Working through a minibinder against a Bacteroidales cupin protein

A histidine sits among the prolines, valines and acidic residues of this largely loop-built site on a cupin domain-containing protein from Bacteroidales. The starting design was a 63-residue minibinder that met it with two helices and an N-terminal loop.

Target sequence: MSDNDDNLLKTTELIRTDRSWDGVELPDYPQGRPDLVAIKYEIPAGQKLCWHHHPVMNCGILVQGELTIVSEDGTEKVLHEGEAVVEMVGTVHHGENRGTKAVVLYMFYLSQPGLPLSVQHPEVGK

Starting binder: NPFSAEEVARRRVSYFAGDVREAWREYGAGSDNRVSLYLEAMLDKAVRRARAMGIEIELDLNQ

Co-folded model of the target and the binder:
Amino acid sequence: MSDNDDNLLKTTELIRTDRSWDGVELPDYPQGRPDLVAIKYEIPAGQKLCWHHHPVMNCGILVQGELTIVSEDGTEKVLHEGEAVVEMVGTVHHGENRGTKAVVLYMFYLSQPGLPLSVQHPEVGK
Amino acid sequence: NPFSAEEVARRRVSYFAGDVREAWREYGAGSDNRVSLYLEAMLDKAVRRARAMGIEIELDLNQ
Repeated sequence: MSDNDDNLLKTTELIRTDRSWDGVELPDYPQGRPDLVAIKYEIPAGQKLCWHHHPVMNCGILVQGELTIVSEDGTEKVLHEGEAVVEMVGTVHHGENRGTKAVVLYMFYLSQPGLPLSVQHPEVGK
Repeated sequence: NPFSAEEVARRRVSYFAGDVREAWREYGAGSDNRVSLYLEAMLDKAVRRARAMGIEIELDLNQ
């Protein structure tokens, strides 16, 4: 008989890193009062989001569908159901739902009051 | 074509410089507000990383 973990709380570490998915070192946490923001994204099939960058760290988990994250440098990360991600900071990118199901993604931003969560770059991709 | 590592580093500097300019527009250049201080630190780190790669960086934040 194994120990008592068989029928108890199961924990699985999905990610532990000091780098975004593209390998770039993450910044330190902001030093002011915390501003923690959780955003649910529901991205219809076939949709491409606007190009943007984040001045702050953000991470999350994809709970439905499949999302392709495209960096302006052309590299791609495909995020699958149940997969956690640590998003790029300072690098312009966007998400594309190239699949047939809506994407459901939860992202958590580690910010401070007054910092924007994202900065849009509508000129990219034109 | 994907950007080279040098081009990525330059673009990150440019984006953080833009963030700093926007914060200065909002809060005044030279203020000790937390937003500007954070973004200035991010810009400094991006510049230092680019220079460590041998990239020449010239900034004019007052444009």

All structures and binding outcomes here were computed, and none was measured. Each variant made one change to the working design, meaning the best design so far.

The first variant changed Tyr38 to Met in the binder's second helix. The tyrosine lay against target Pro30 and Leu115 and hydrogen-bonded to the backbone of Pro55. Predicted affinity worsened sharply. No reliable bound arrangement emerged, perhaps because a flexible methionine supplies neither a flat ring nor a hydroxyl.

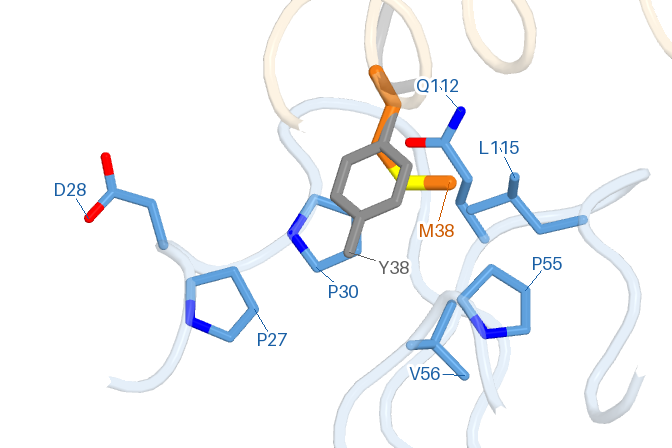
Tyr38 to Met, overlaid on the earlier pose near target Pro30, Pro55 and Leu115, with the old side chain gray, the new one orange and target residues blue. Here and below, any dashes link polar atoms that lie close in one sampled model; a bond that most other predictions lack is treated as absent in the text.

Changing the same Tyr38 to Phe removed only the hydroxyl. The predicted call was much reduced binding. The ring still met target Pro30 and Leu115, and binder Arg12 gained a hydrogen bond to target Thr91, but the bond to Pro55 was gone. That suggested the hydroxyl mattered in its own right.

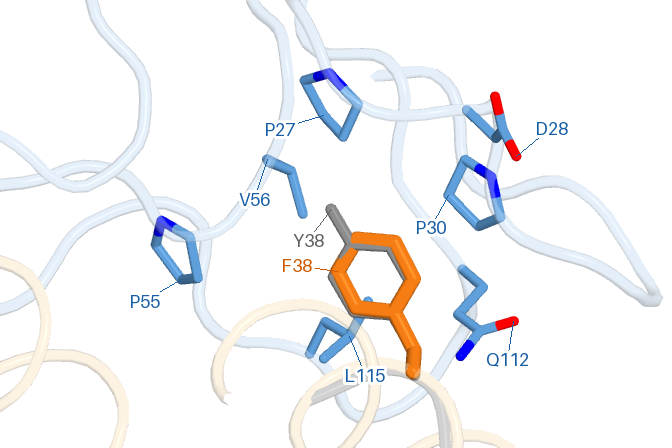
Tyr38 to Phe, with target Pro30, Pro55 and Leu115.

Binder Met42, a turn further along, rested on target Pro27. With Met42 to Trp, the model had the binder holding on far less avidly. The indole reached target Leu26 as well as Pro27, but its bulk may have kept the helix from seating well.

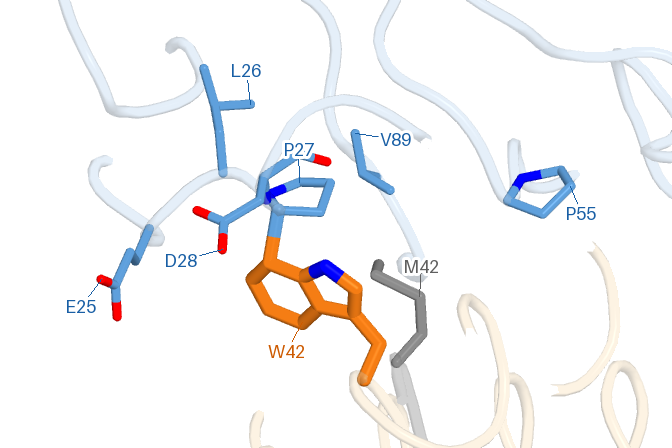
Met42 to Trp, with target Leu26 and Pro27.

Lys45, also in the binder's second helix, had no consistent target partner. Once Lys45 to Asn was made, the predicted grip was much looser. Asparagine found no partner either, and binder Arg34 lost its backbone hydrogen bond to target Gln112. Losing a positive charge near target Asp28 may have hurt, and asparagine also suits helices poorly.

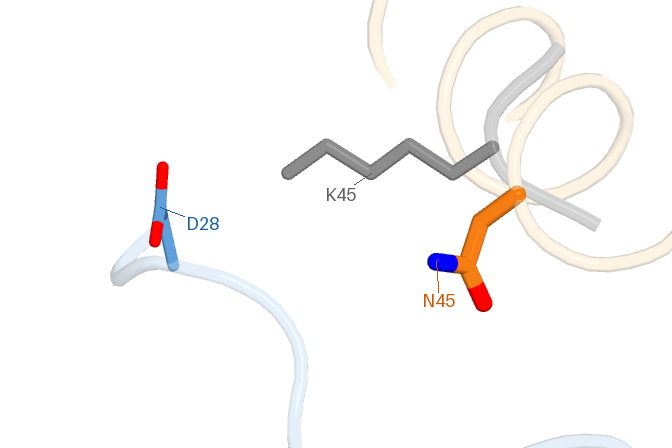
Lys45 to Asn, with target Asp28.

Following Lys45 to Ile at that same unpartnered position, the binder was expected to bind less tightly. Isoleucine made no lasting contact, although binder Phe3 gained a backbone hydrogen bond with target Glu72. Both replacements had removed a long, positive side chain, which seemed the likeliest shared cause.

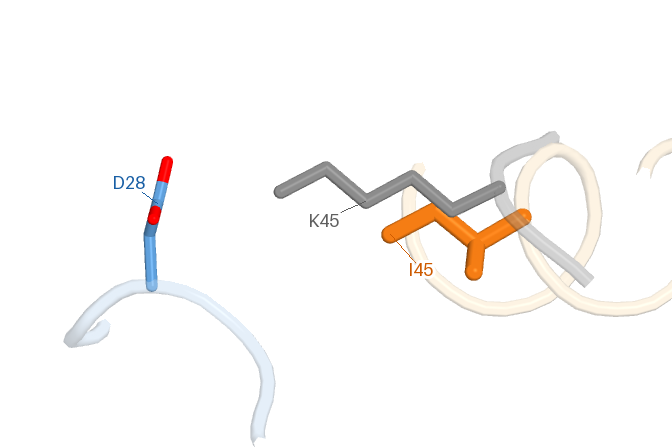
Lys45 to Ile, with target Asp28.

Next came Val8 to Ala in the first helix, where the valine leaned on target Asp73. Predicted affinity improved, and this became the working design. Alanine only grazed Asp73, while binder Arg12 traded a hydrogen bond to the target's Val89 backbone for one to Thr91. Alanine favors helices, and a smaller hydrophobic group may sit more comfortably beside a carboxylate.

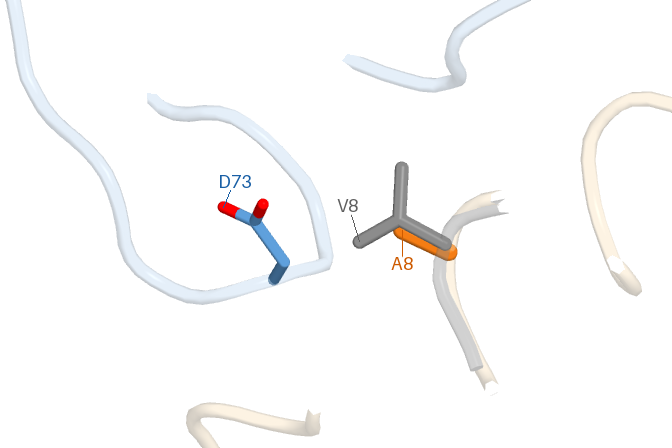
Val8 to Ala, with target Asp73.

Met42 to Tyr revisited the binder's contact with target Pro27. The prediction was reduced binding. Tyrosine touched target Leu26 and Pro27 and hydrogen-bonded to the Glu25 backbone. Other contacts formed elsewhere, but binder Tyr15 came away from target His53. As with tryptophan, a large ring may have shifted the fit at a cost the added contacts could not repay.

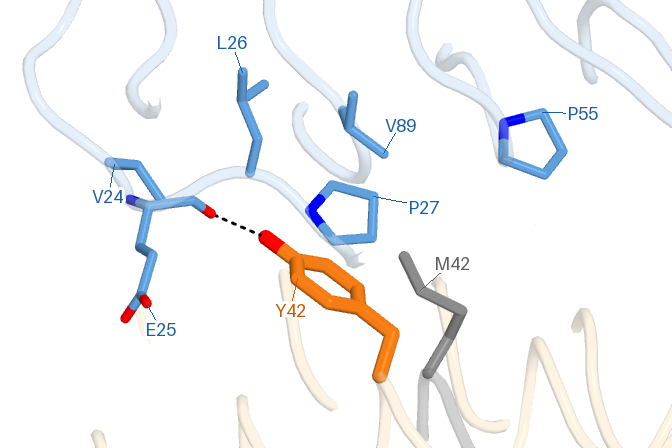
Met42 to Tyr, with target Glu25, Leu26 and Pro27.

Pro2, in the binder's N-terminal loop, only brushed target Asp73 and Gly74. With Pro2 to Arg, the binder was predicted to bind more avidly, and the change was kept. Arginine settled against both residues and formed a backbone-to-backbone hydrogen bond with Asp73, while binder Lys45 gained a bond to the target's Leu26 backbone. Replacing proline provides a backbone NH, and the positive charge probably suited this acidic patch.

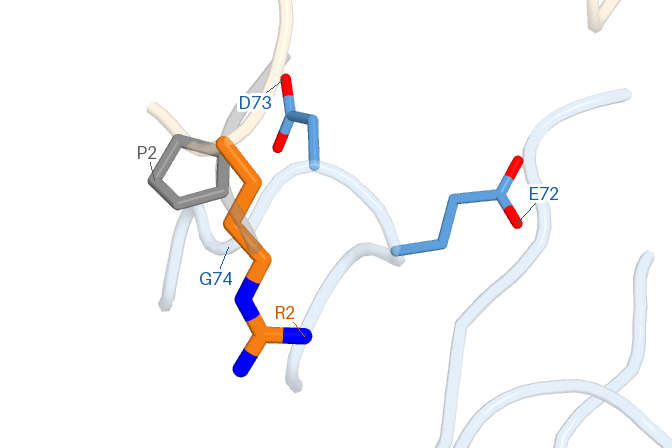
Pro2 to Arg, with target Glu72, Asp73 and Gly74.

The neighboring binder residue, Phe3, lay across target Glu72 and Asp73. Once Phe3 to Tyr was made, the modelled grip was far looser than the working design's. Tyrosine kept those contacts and added hydrogen bonds to Glu72 and the Asp73 backbone, but binder Arg2 lost its hold on target Asp73 and Gly74. The new bonds may have pulled the loop out of position.

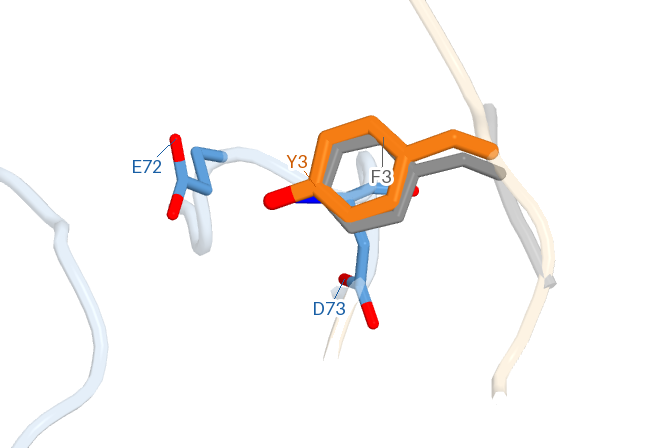
Phe3 to Tyr, with target Glu72 and Asp73.

Following Phe3 to Asp, which put a carboxylate where that ring had lain, predicted binding was much less tight. Aspartate made no lasting target contact, and binder Arg2 again let go. Repulsion from target Glu72 and Asp73 was plausible, and both changes suggested that Phe3 positioned its neighbor.

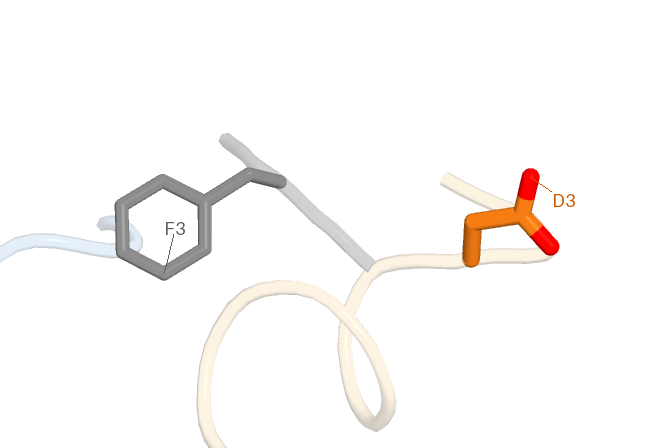
Phe3 to Asp, with the old binder overlaid on the new pose and no target residue near enough to draw.

Then came Arg34 to Lys in the second helix, where the binder's backbone hydrogen-bonded to target Gln112. Predicted affinity was about the same, so the working design kept arginine. Lysine preserved that bond and touched target Gly32, though binder Lys45 lost its bond to target Leu26. A backbone contact would be expected to tolerate so similar a side chain.

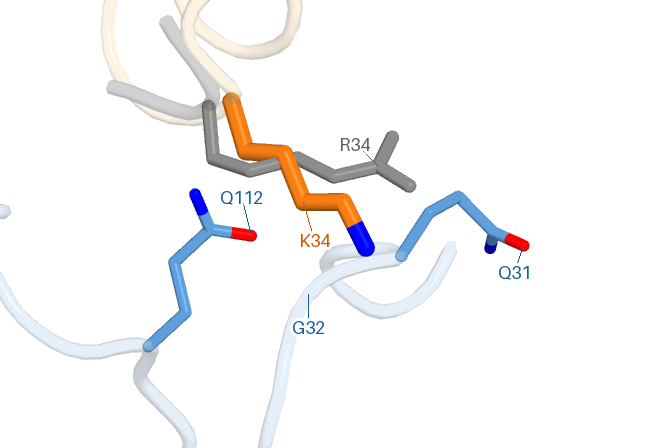
Arg34 to Lys, with target Gly32 and Gln112.

Arg2 to Phe replaced the binder residue that lay against target Asp73 and Gly74 and bonded to the Asp73 backbone. The computed call was reduced binding. Phenylalanine touched both residues but lost the hydrogen bond. Since it too has a backbone NH, arginine's advantage probably went beyond simply replacing proline.

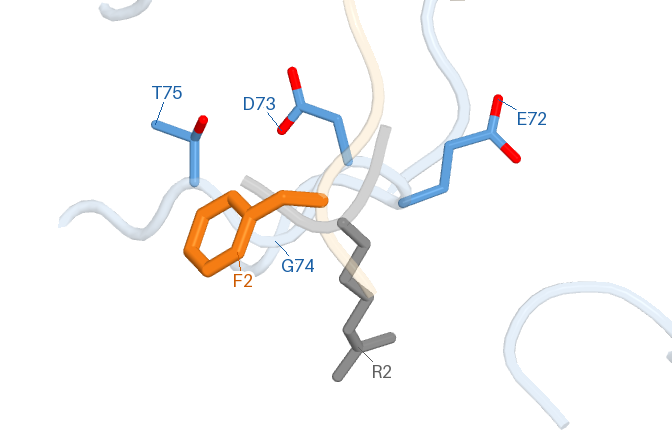
Arg2 to Phe, with target Asp73 and Gly74.

With Met42 to Thr, again at the contact with target Pro27, the model suggested more avid binding, and this became the working design. Threonine still touched Pro27. Binder Asp19 now met target Pro55 and binder Lys45 formed a salt bridge with target Asp28, while binder Tyr15 lost its packing against target Glu72. A compact side chain may have let the helix settle better, consistent with the results for the two large rings.

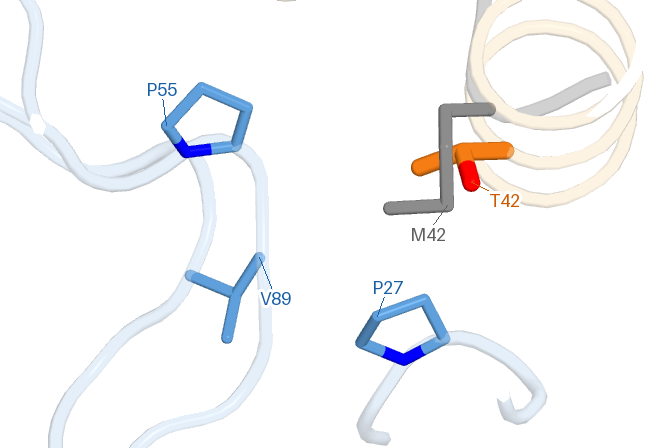
Met42 to Thr, with target Pro27 and Pro55.

Asp19, in the binder's first helix, hydrogen-bonded to target His53 and touched Pro55. Once Asp19 to Ala was made, the expected grip loosened greatly. Alanine held neither contact. Binder Arg2 also lost target Asp73, and binder Tyr15 lost its hydrogen bond to target Glu72, so the aspartate probably steadied that whole side of the interface.

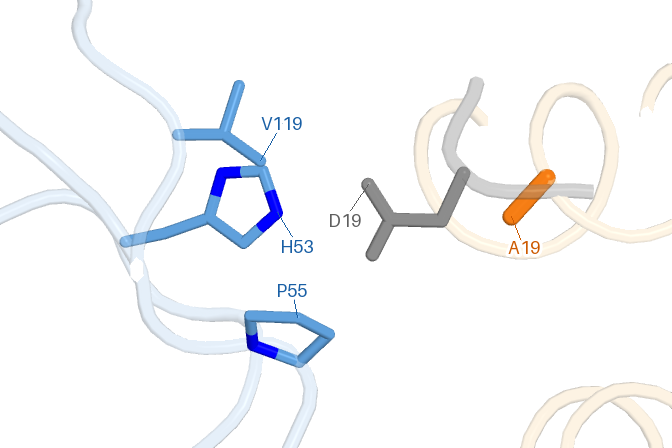
Asp19 to Ala, with target His53 and Pro55.

Binder Tyr38 by now nestled among target Tyr29, Pro30, Val56 and Leu115, still bonded to the Pro55 backbone. Following Tyr38 to Ala, predicted binding was far less tight. Alanine only skimmed target Pro30 and Gln112. New contacts elsewhere, including binder Arg49 to the target's Leu26 backbone, apparently could not replace the ring and its hydroxyl.

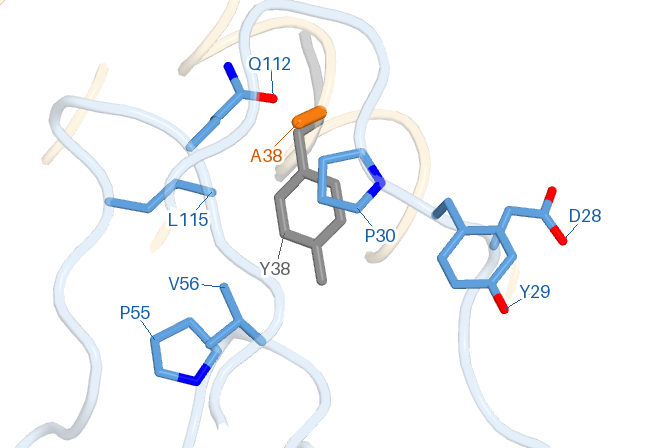
Tyr38 to Ala, with target Tyr29, Pro30, Pro55, Val56 and Leu115.

Asp19 to Thr put a neutral polar group at the binder's contact with target His53 and Pro55. Predicted affinity worsened greatly. The model gave no dependable pose, so there were no new contacts to read. Together with alanine, this suggested that the histidine favored the carboxylate's charge or geometry.

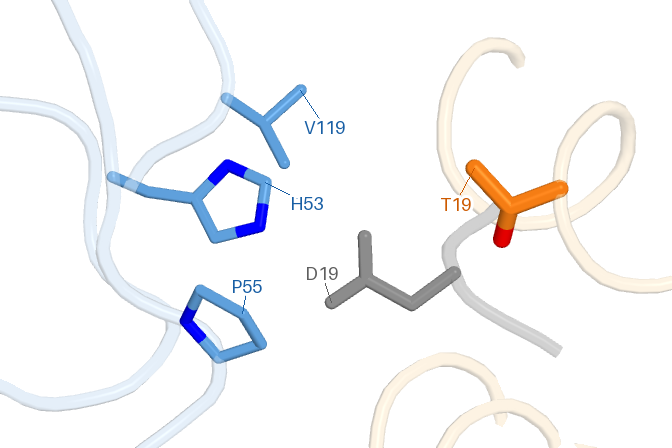
Asp19 to Thr, with target His53 and Pro55.

The best design overall carried Pro2 to Arg, Val8 to Ala and Met42 to Thr. It was predicted to bind far better than the start, with a confidently modelled interface.

Final binder: NRFSAEEAARRRVSYFAGDVREAWREYGAGSDNRVSLYLEATLDKAVRRARAMGIEIELDLNQ

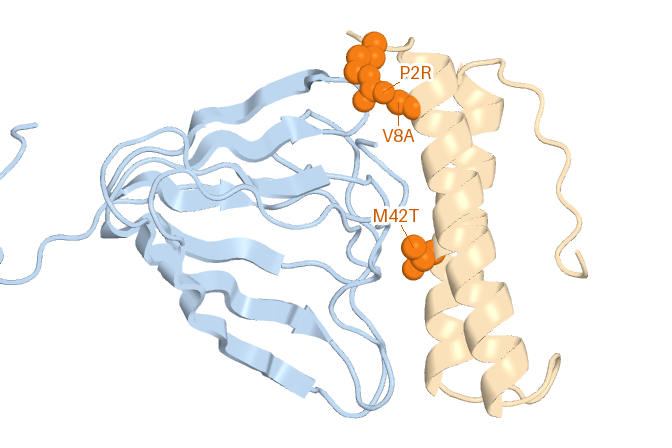
The final complex, with the target pale blue, the binder pale orange and side chains that differ from the start as orange spheres.

For this target, the predictions favor two anchors on the binder. One is tyrosine at 38, with its ring among target Tyr29, Pro30, Val56 and Leu115 and its hydroxyl available to the Pro55 backbone. The other is aspartate at 19, facing target His53. At the target's acidic Glu72 and Asp73, they favor binder Arg2 beside Phe3, with a small alanine at 8. Near target Pro27 and Asp28, they favor compact threonine at 42 and lysine at 45. Position 34 accepted arginine or lysine.

Other contacts were modelled but never varied. Binder Arg11 and Arg49 formed salt bridges with target Glu72 and Glu25, respectively, although Arg49 also sat near the like charge of target Arg19. Binder Arg12, Tyr15 and Phe16 covered the target's Val89 to Val92 loop, and binder Val35 and Leu39 met target Leu115.

The predictions argue against large rings at binder position 42, a hydroxyl or negative charge at 3, giving up the positive side chains at 2 and 45, and trimming either anchor. Extra contacts alone were a poor guide, since several variants gained them and were still predicted to bind more weakly.